User: The target is deoxyxylulose-5-phosphate synthase from Actinomycetes.

Target sequence: MPHRFAHVCLDCRISLKLARYDERGGERGHRCPRCREALVCAGDAFAAPPRRDVDAWRVVGALLAAGVDFRQACCGCGPGYRPRTLREVRERTERARRTGEPLGRALRTPQAARVPMAKVA

Starting nanobody, numbered sequentially along the chain: QVQLQESGGGLVQAGGSLRLSCAASGYLKSPKSIGWYRQAPGKEREFVAAIDIVDDLYYADSVKGRFTISRDNAKNTVYLQMNSLKPEDTAVYYCAAEKLGAYGTETYWGQGTQVTVSS

Structure prediction before any mutation:
């Protein structure tokens, strides 16, 4: 069977595992069975939040909007760091704005990169 | 299939206030962003204010402190409260929404509503 990726509807907060590619290697389009809007591919390492967890789905939406998906890392250990809360998203968005860092890179960066000057003490 | 309809524009004296509304129809519950742009005659369309998917608010420097954007998710409506209006705010105001589609971001525009500020 073709390799399946999670495809999400942000409006309905649902996820479906569907083939990303057709037999010719082109990307397949899919539609949400609830609202019929186009689904967005989230990746093969995506774990959908509970449908009622609106804030977690907003985090997913913010990541996908910035081009940050949940594809398996090359080591097979999952997608690596991803923000899980609105606070984490906002902190990285503001850092990207302040520093000029690309938003996608900021969203993939764990917070530990900010080391206080007194840490060595 | 997403349609945006603005209302609330009109003629107002400098220093006055107006509240614009943008009603969205169709499936637009989780837009990447939704907000307002404006275009004065002979000028390029410029950003005014927006709300993103995590409800962070953004304002152009020229309107910061005078305009307030808000959203009523239950009514699927976005508002722009415009206070301390200046003749320079005269423009057609457009509601715009960005939505993730299968092939990237899709942008939807309203028809626009005229705001005229007299001195």
């Amino acid at each position: 069977m073709p390799h399946r990726f999670a495809h999400v509807c942000l409006d309905c907060r649902i996820s479906l595992k569907l083939a990303r590619y057709d037999e010719r290697g082109g990307e397949r389009g899919h539609r949400c069975p609830r609202c019929r809007e186009a689904l967005v591919c989230a990746g093969d390492a995506f774990a959908a939040p509970p449908r009622r967890d609106v804030d977690a789905w907003r985090v997913v939406g913010a990541l996908l909007a910035a081009g940050v998906d949940f594809r398996q890392a090359c080591c097979g250990c999952g997608p690596g760091y991803r923000p899980r809360t609105l606070r984490e998203v906002r902190e990285r968005t503001e850092r990207a704005r302040r520093t000029g860092e690309p938003l996608g890179r900021a969203l993939r960066t764990p917070q530990a990169a900010r080391v206080p000057m007194a840490k060595v003490a | 299939q997403v349609q945006l309809q603005e209302s609330g524009g009109g003629l107002v004296q400098a220093g006055g206030s107006l509240r614009l509304s943008c009603a969205a129809s169709g499936y637009l519950k989780s837009p990447k962003s939704i907000g307002w742009y404006r275009q004065a005659p002979g000028k390029e369309r410029e950003f005014v204010a927006a709300i993103d998917i995590v409800d962070d608010l953004y304002y152009a420097d020229s309107v910061k402190g005078r305009f307030t954007i808000s959203r009523d998710n239950a009514k699927n409506t976005v508002y722009l409260q415009m206070n301390s209006l200046k003749p320079e705010d005269t423009a057609v105001y457009y509601c715009a929404a960005e939505k993730l589609g299968a092939y990237g971001t899709e942008t939807y525009w309203g028809q626009g509503t005229q705001v005229t500020v007299s001195s």

Model: Every structure and effect on binding described here comes from a prediction, not a laboratory test.

User: Is I53R in the binder likely to be harmful to binding?

Model: Yes, it is predicted to be very harmful. Ile53, in CDR2, rests against the target's helical Gly61 and Ala62, and its backbone hydrogen-bonds to target Arg58. The mutant has no reliable bound arrangement, perhaps because a long, positive side chain fits poorly beside that arginine.

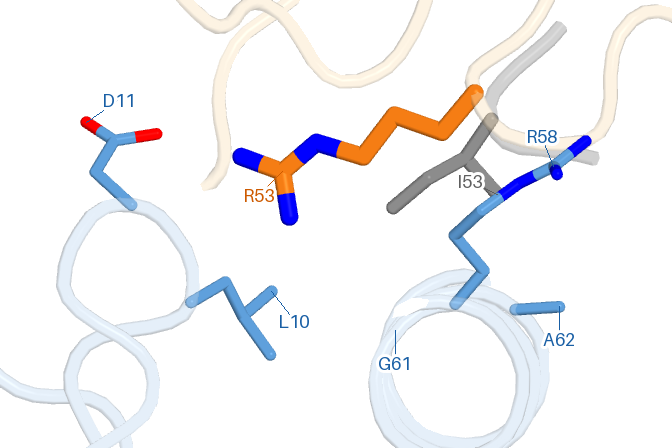
I53R is overlaid on the starting pose, with the old side chain gray, the new one orange, and target residues including Arg58, Gly61 and Ala62 blue. In every panel, a dashed line is a polar contact in that particular model; the text counts only contacts that most of the models share.

User: Should V54K with L100D be avoided?

Model: Yes, predicted binding drops sharply. In the parent sequence, meaning the best so far, Val54 touches target Leu86, while Leu100 in CDR3 meets target Leu64 and Ala65. No convincing complex forms after the swaps. Both put charge at nonpolar contacts, so either could be responsible.

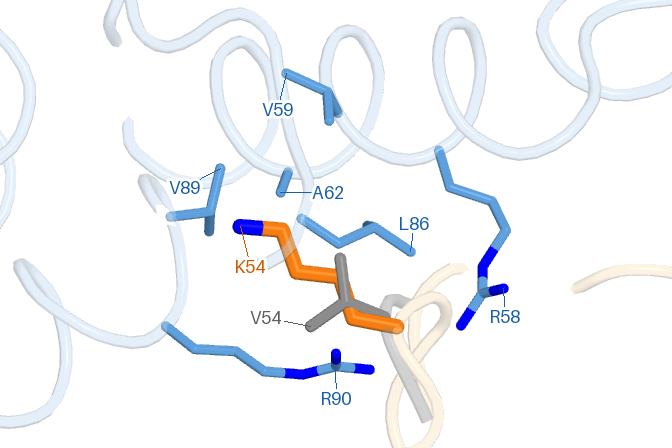
V54K is superimposed on the parent's pose near target Arg58, Leu86, Val89 and Arg90.

User: Do Y58H and L100Q make this a weaker binder?

Model: Yes, much weaker in the prediction. The parent's Tyr58 hydrogen-bonds to target Arg97, and its Leu100 covers a nonpolar patch that may suit glutamine poorly. The mutant's placement is too uncertain to show what replaces those contacts.

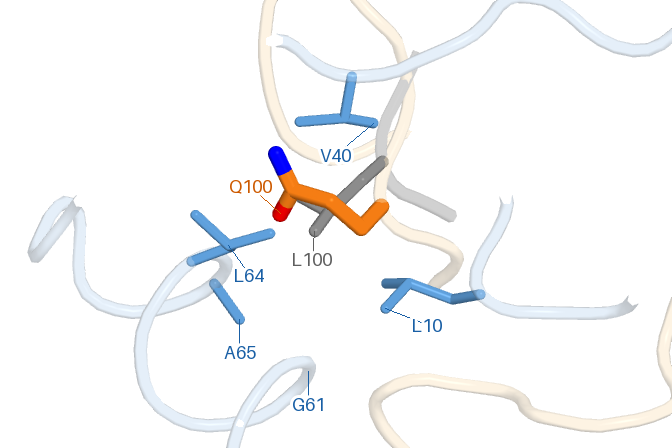
L100Q is shown with target Val40, Leu64 and Ala65.

User: Is combining Y27H, I53L and Y58L likely to be harmful?

Model: No, likely neutral by prediction, so the parent sequence stays. His27 in CDR1 keeps tyrosine's contacts with target Cys35 and Glu37, and Leu53 keeps those of isoleucine. Leu58 lies against target Arg97 without the hydrogen bond, which suggests that bond is dispensable. The binder's Val54 and Leu100 also gain some packing.

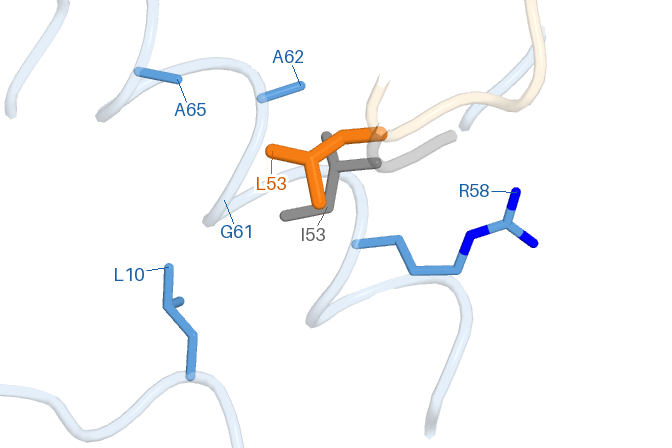
I53L appears beside target Arg58, Gly61 and Ala62.

User: Should I53L with Y58E and K99M be avoided?

Model: Yes, computed binding falls steeply, and the mutant finds no dependable pose. Methionine cannot make the salt bridges from the binder's Lys99 to target Asp11 and Glu37, while Y58E replaces the partner of target Arg97. Since the previous mutant tolerates I53L, those two swaps are the likelier causes.

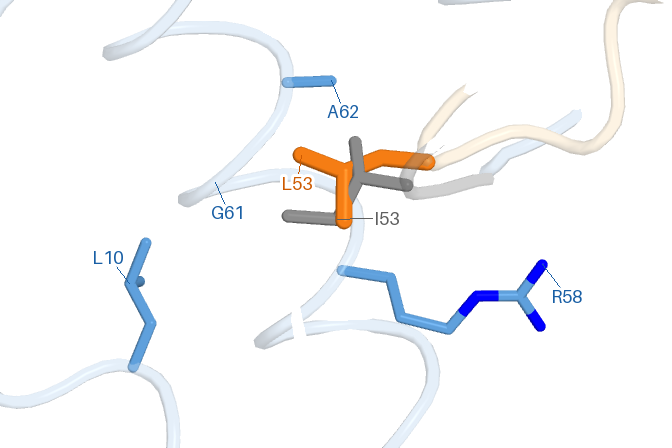
I53L is drawn with target Leu10, Arg58, Gly61 and Ala62.

User: Do K29F, S30G and D55E weaken the binder?

Model: Yes, it is predicted to be far weaker. The parent's Lys29 and Ser30 hold the target loop at Leu10 and Asp11 through hydrogen bonds and packing, and its Asp55 forms a salt bridge with target Arg58. With no trustworthy complex for the mutant, the cause remains open.

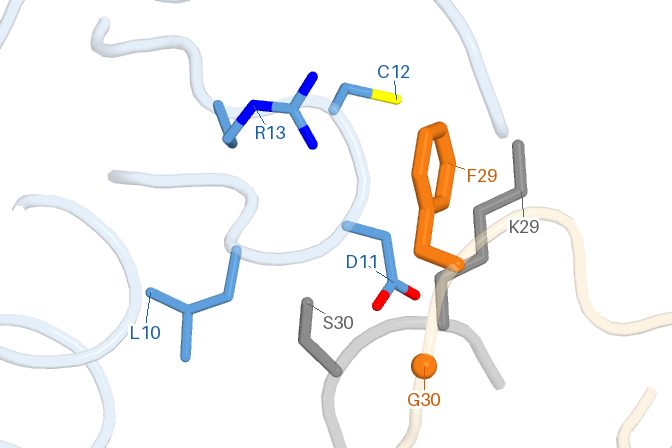
K29F and S30G are shown along target Leu10 to Arg13.

User: Is Y27N with A102P likely to harm binding?

Model: No, it is predicted to be beneficial, and this mutant becomes the parent sequence. Asn27 still touches target Cys35 and Glu37 and adds a hydrogen bond to the glutamate. Pro102 in CDR3 settles against target Ala38, which alanine only grazes, and the binder's Leu100 reaches target Val40. Proline may steady the loop, though either swap could supply the gain.

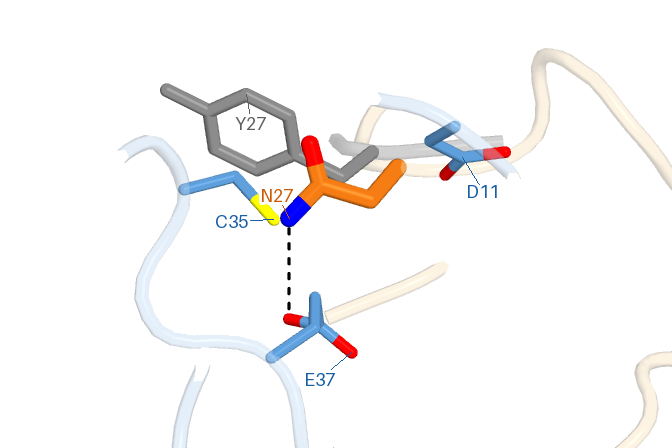
Y27N is shown with target Asp11, Cys35 and Glu37.

User: Should the set V54W, D55R and P102M be avoided?

Model: Yes, modelled binding drops heavily, with no credible docking. Tryptophan may be too large for valine's place by target Leu86, Arg55 puts a like charge where aspartate pairs with target Arg58, and methionine replaces the proline on target Ala38. Their effects cannot be separated.

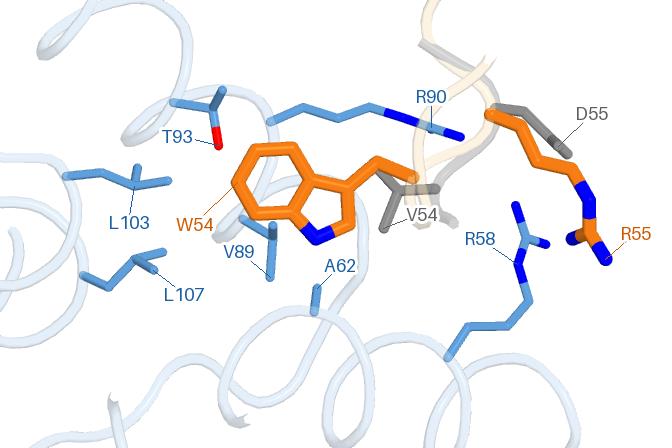
V54W and D55R are laid onto the parent's pose near target Arg58, Val89 and Arg90.

User: Does D56I make this a weaker binder?

Model: No, a much stronger one by prediction, and the swap joins the parent sequence. Asp56 in CDR2 forms a salt bridge with target Arg90, whereas Ile56 packs against Arg90 and Thr93 on that helix. The binder's Val54 gains packing with target Val89 and Arg90, and its Tyr58 with target Arg97. Despite its charges, this helix seems to reward nonpolar contact, plausibly along the arginines' hydrocarbon stems.

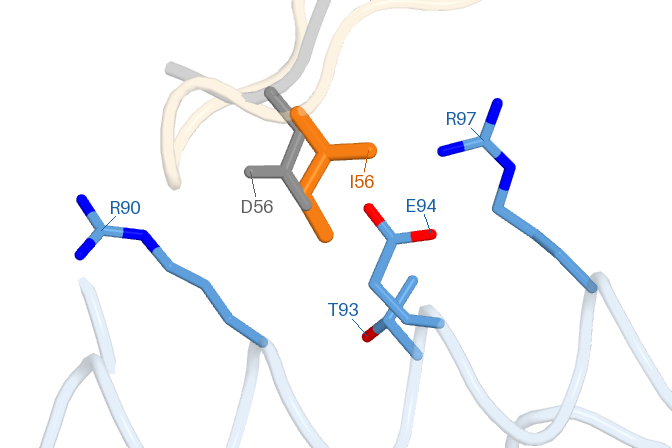
D56I faces target Arg90, Thr93, Glu94 and Arg97.

User: Is K29H with L100W likely to be harmful?

Model: Yes, a large loss is expected. His29 hardly reaches target Asp11, losing lysine's packing and backbone hydrogen bond. Trp100 keeps leucine's contacts and adds target Leu10, but the binder's Pro102 comes off target Ala38 and its Val54 stops packing against target Arg90. The bulky ring may gain contact at its neighbours' expense.

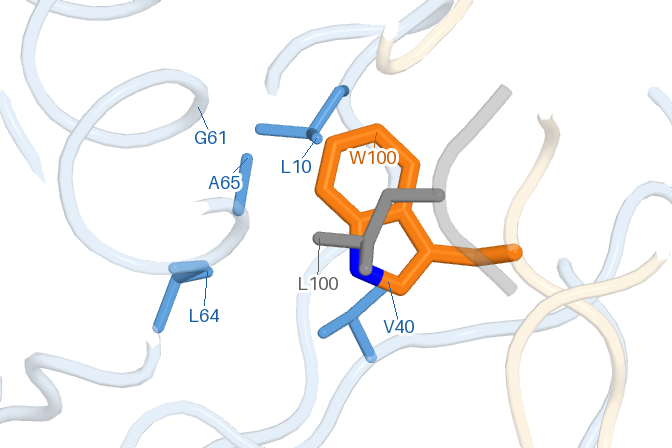
L100W is shown among target Leu10, Val40, Leu64 and Ala65.

User: Should I56L with Y58I and P102T be avoided?

Model: Yes, predicted binding drops. Leu56 still meets target Arg90 and Thr93 and adds Glu94, while Ile58 stays on target Arg97. Thr102 trades proline's packing for a hydrogen bond to the backbone of target Leu39. These contacts do not clearly explain the loss.

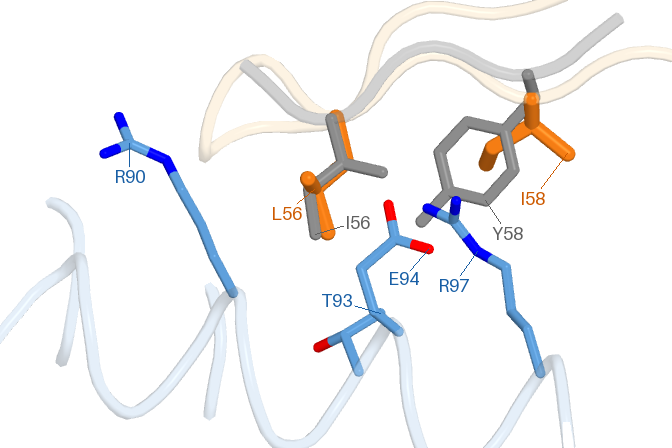
I56L and Y58I appear with target Arg90, Thr93, Glu94 and Arg97.

User: Does V54L weaken the binder?

Model: Yes, greatly, according to the prediction. Val54 nestles against target Leu86, Val89 and Arg90. Leucine keeps the backbone hydrogen bond to Arg90 but packs against target Ala62 and Val89, and the binder's Ile56 loses target Arg90 and Thr93. One extra carbon appears enough to disturb how CDR2 sits on this helix.

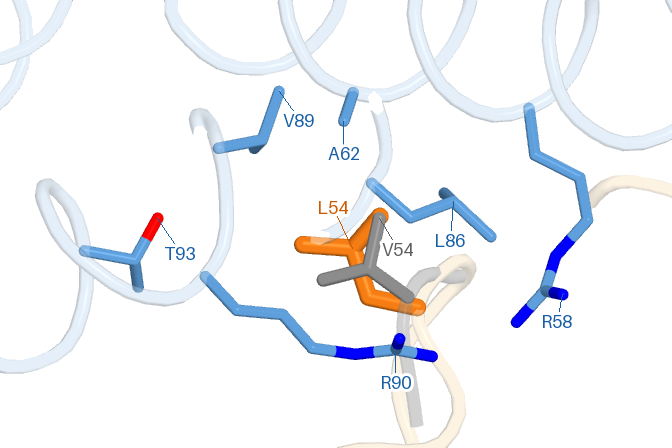
V54L is drawn among target Ala62, Leu86, Val89 and Arg90.

User: Is I53A likely to be harmful?

Model: No, it is expected to be neutral, and the parent sequence keeps Ile53. Alanine gives up packing against target Arg58, Gly61 and Ala62 but retains the backbone hydrogen bond to Arg58. New contacts may compensate: the binder's Asp55 pairs with target Arg90, and its Ile56 touches target Glu94.

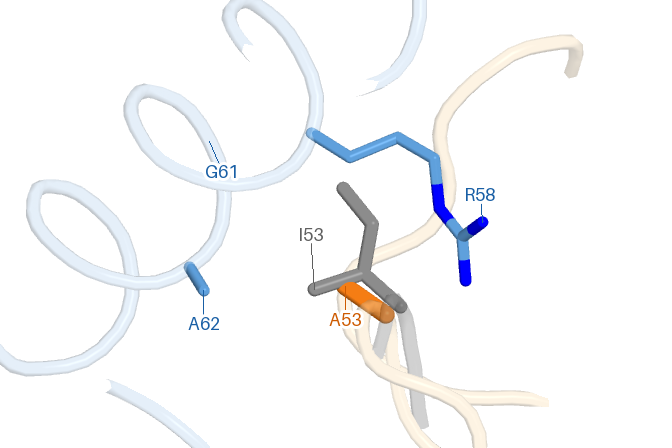
I53A is shown beside target Arg58, Gly61 and Ala62.

User: Should I56K be avoided?

Model: Yes, computed binding drops sharply. Lysine loses isoleucine's packing against target Arg90 and Thr93 and only brushes Glu94. The binder's Tyr58 also leaves target Arg97, and its Lys99 loses the salt bridge to target Glu37. Repulsion from the helix's arginines is a plausible cause.

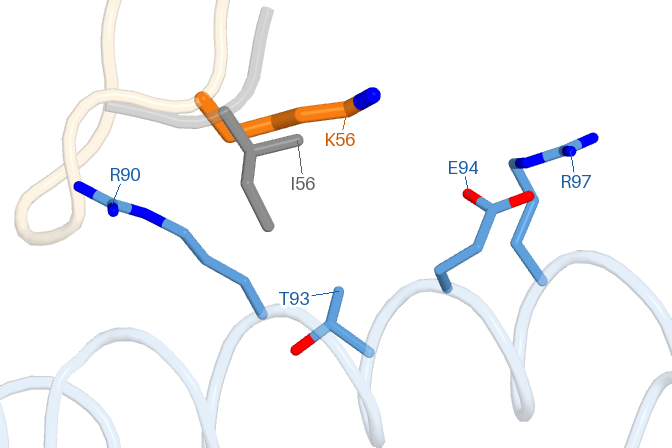
I56K appears with target Arg90, Thr93, Glu94 and Arg97.

User: Do K29E, K32W and I56R make this a weaker binder?

Model: Yes, far weaker as modelled, with no well-defined complex. Glu29 brings negative charge toward target Asp11, and Trp32 adds bulk where lysine touches target Ala65. Arg56 again puts a positive charge by target Arg90, echoing I56K, although any of the three could contribute.

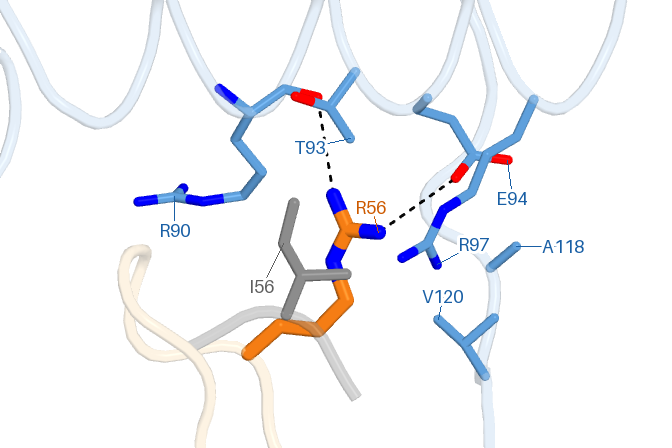
I56R is shown near target Arg90, Thr93, Glu94 and Arg97.

User: Is combining S30I, K99R and L100I likely to be harmful?

Model: No, the prediction is that it helps, and all three swaps enter the parent sequence. Ile30 gives up serine's contacts with target Leu10, keeps the backbone hydrogen bond to Asp11, and reaches target Arg13, Trp57 and Arg58. Arg99 retains the salt bridge to target Asp11 but only packs against Glu37, which the binder's Asn27 no longer contacts. Ile100 stays on target Ala65 while shifting from Val40 and Leu64 to Leu10 and Gly61. The new packing may outweigh the lost polar bonds, but no single swap can take the credit.

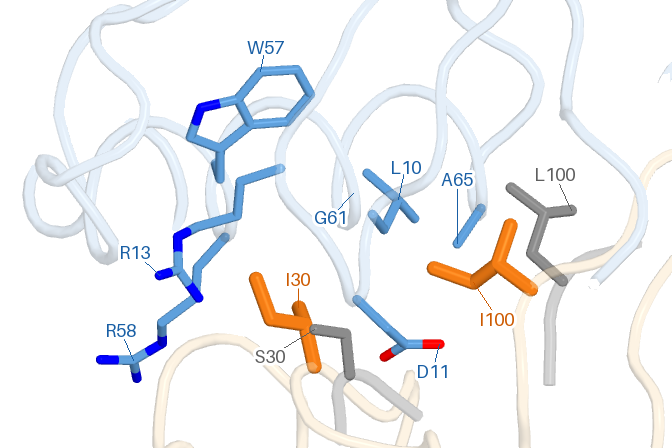
S30I and L100I are drawn with target Leu10, Arg13, Trp57, Gly61 and Ala65.

User: Should L28Y with K29I and G101Y be avoided?

Model: Yes, expected binding falls a long way. Tyr28, like leucine, scarcely meets target Asp11, and Ile29 touches it without lysine's backbone hydrogen bond. Tyr101 hydrogen-bonds to target Glu37, whereas glycine only skims Val40, and the binder's Asn27 loses target Cys35. A loosened CDR1 may cost more than the new bond returns.

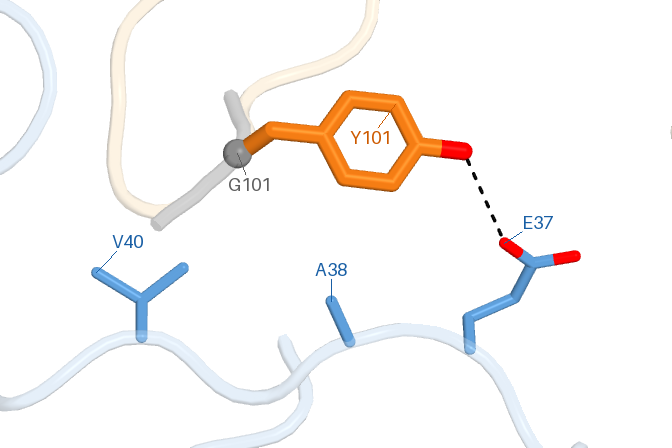
G101Y is shown with target Glu37, Ala38 and Val40.

User: Do I30Y, I53W and R99K weaken the binder?

Model: Yes, it is predicted to be much weaker. Tyr30 touches only target Asp11, losing isoleucine's packing partners and backbone hydrogen bond, and the binder's Lys29 lets go of Asp11. Trp53 exchanges target Ala62 for Leu10, while Lys99 keeps the Asp11 salt bridge but not the Glu37 contact. The two large rings may crowd CDR1 out of position.

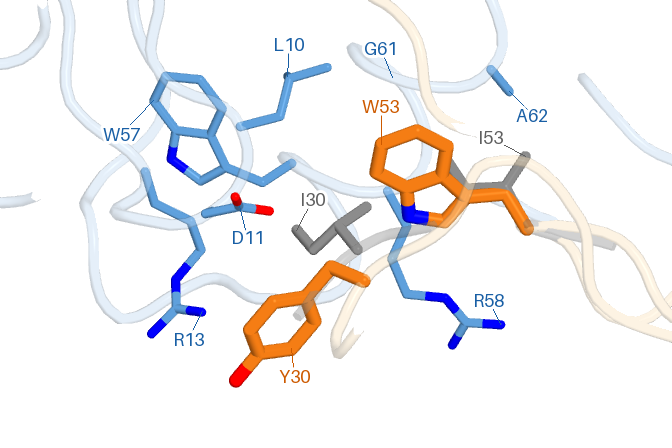
I53W and I30Y appear among target Leu10, Asp11, Trp57 and Arg58.

User: Is N27V with L28H likely to be harmful?

Model: Yes, likely harmful by prediction. Val27 loses asparagine's contact with target Cys35 and only grazes Asp11, and His28 replaces a marginal contact with no steady one. The binder's Ile30 also slips off target Arg13 and Trp57, and its Arg99 off target Glu37, suggesting that this edge of CDR1 helps position other contacts.

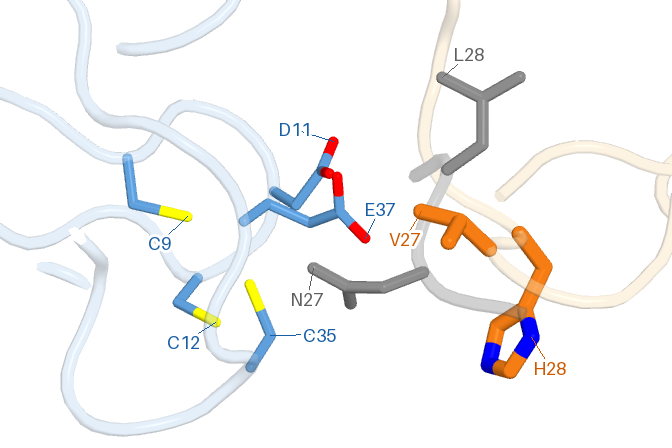
N27V and L28H are shown near target Asp11, Cys35 and Glu37.

User: Which design is best overall, and what does this target want from a binder?

Model: The best carries Y27N, S30I, D56I, K99R, L100I and A102P. It is predicted to bind far better than the start, with a confidently modelled interface.

Its sequence is: QVQLQESGGGLVQAGGSLRLSCAASGNLKIPKSIGWYRQAPGKEREFVAAIDIVDILYYADSVKGRFTISRDNAKNTVYLQMNSLKPEDTAVYYCAAERIGPYGTETYWGQGTQVTVSS

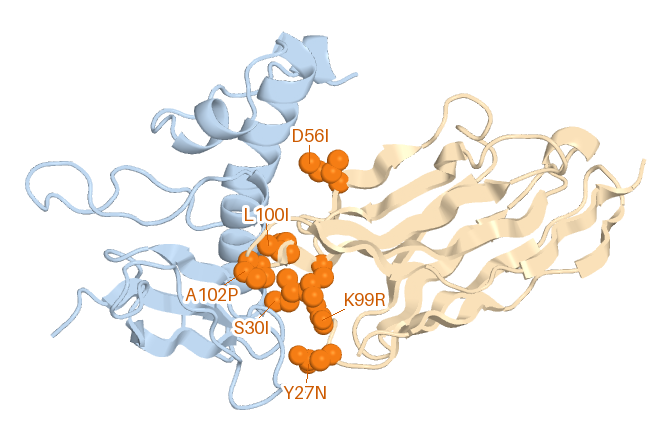
The whole final complex shows the target in pale blue, the binder in pale orange, and side chains that differ from the start as orange spheres.

The predictions favor compact nonpolar side chains in CDR2 against the target helix from Leu86 to Arg97. Single swaps make the clearest case for the binder's Val54 and Ile56. Beside them, its Tyr58 lies on target Arg97 and its Asp55 pairs with target Arg58. Binder position 53 accepts isoleucine, leucine or alanine, each keeping the backbone hydrogen bond.

Around target Asp11, they favor backbone hydrogen bonds from the binder's Lys29 and Ile30, plus a positive side chain at binder position 99. The binder's Asn27, an aliphatic residue at 100 and Pro102 round out the interface, though these preferences rest on combined swaps.

They disfavor arginine at binder position 53, positive charge at 56, and even modest enlargement at 54. Mutants that replace Lys29, or put a polar residue or tryptophan at 100, also fare badly, though always alongside other swaps.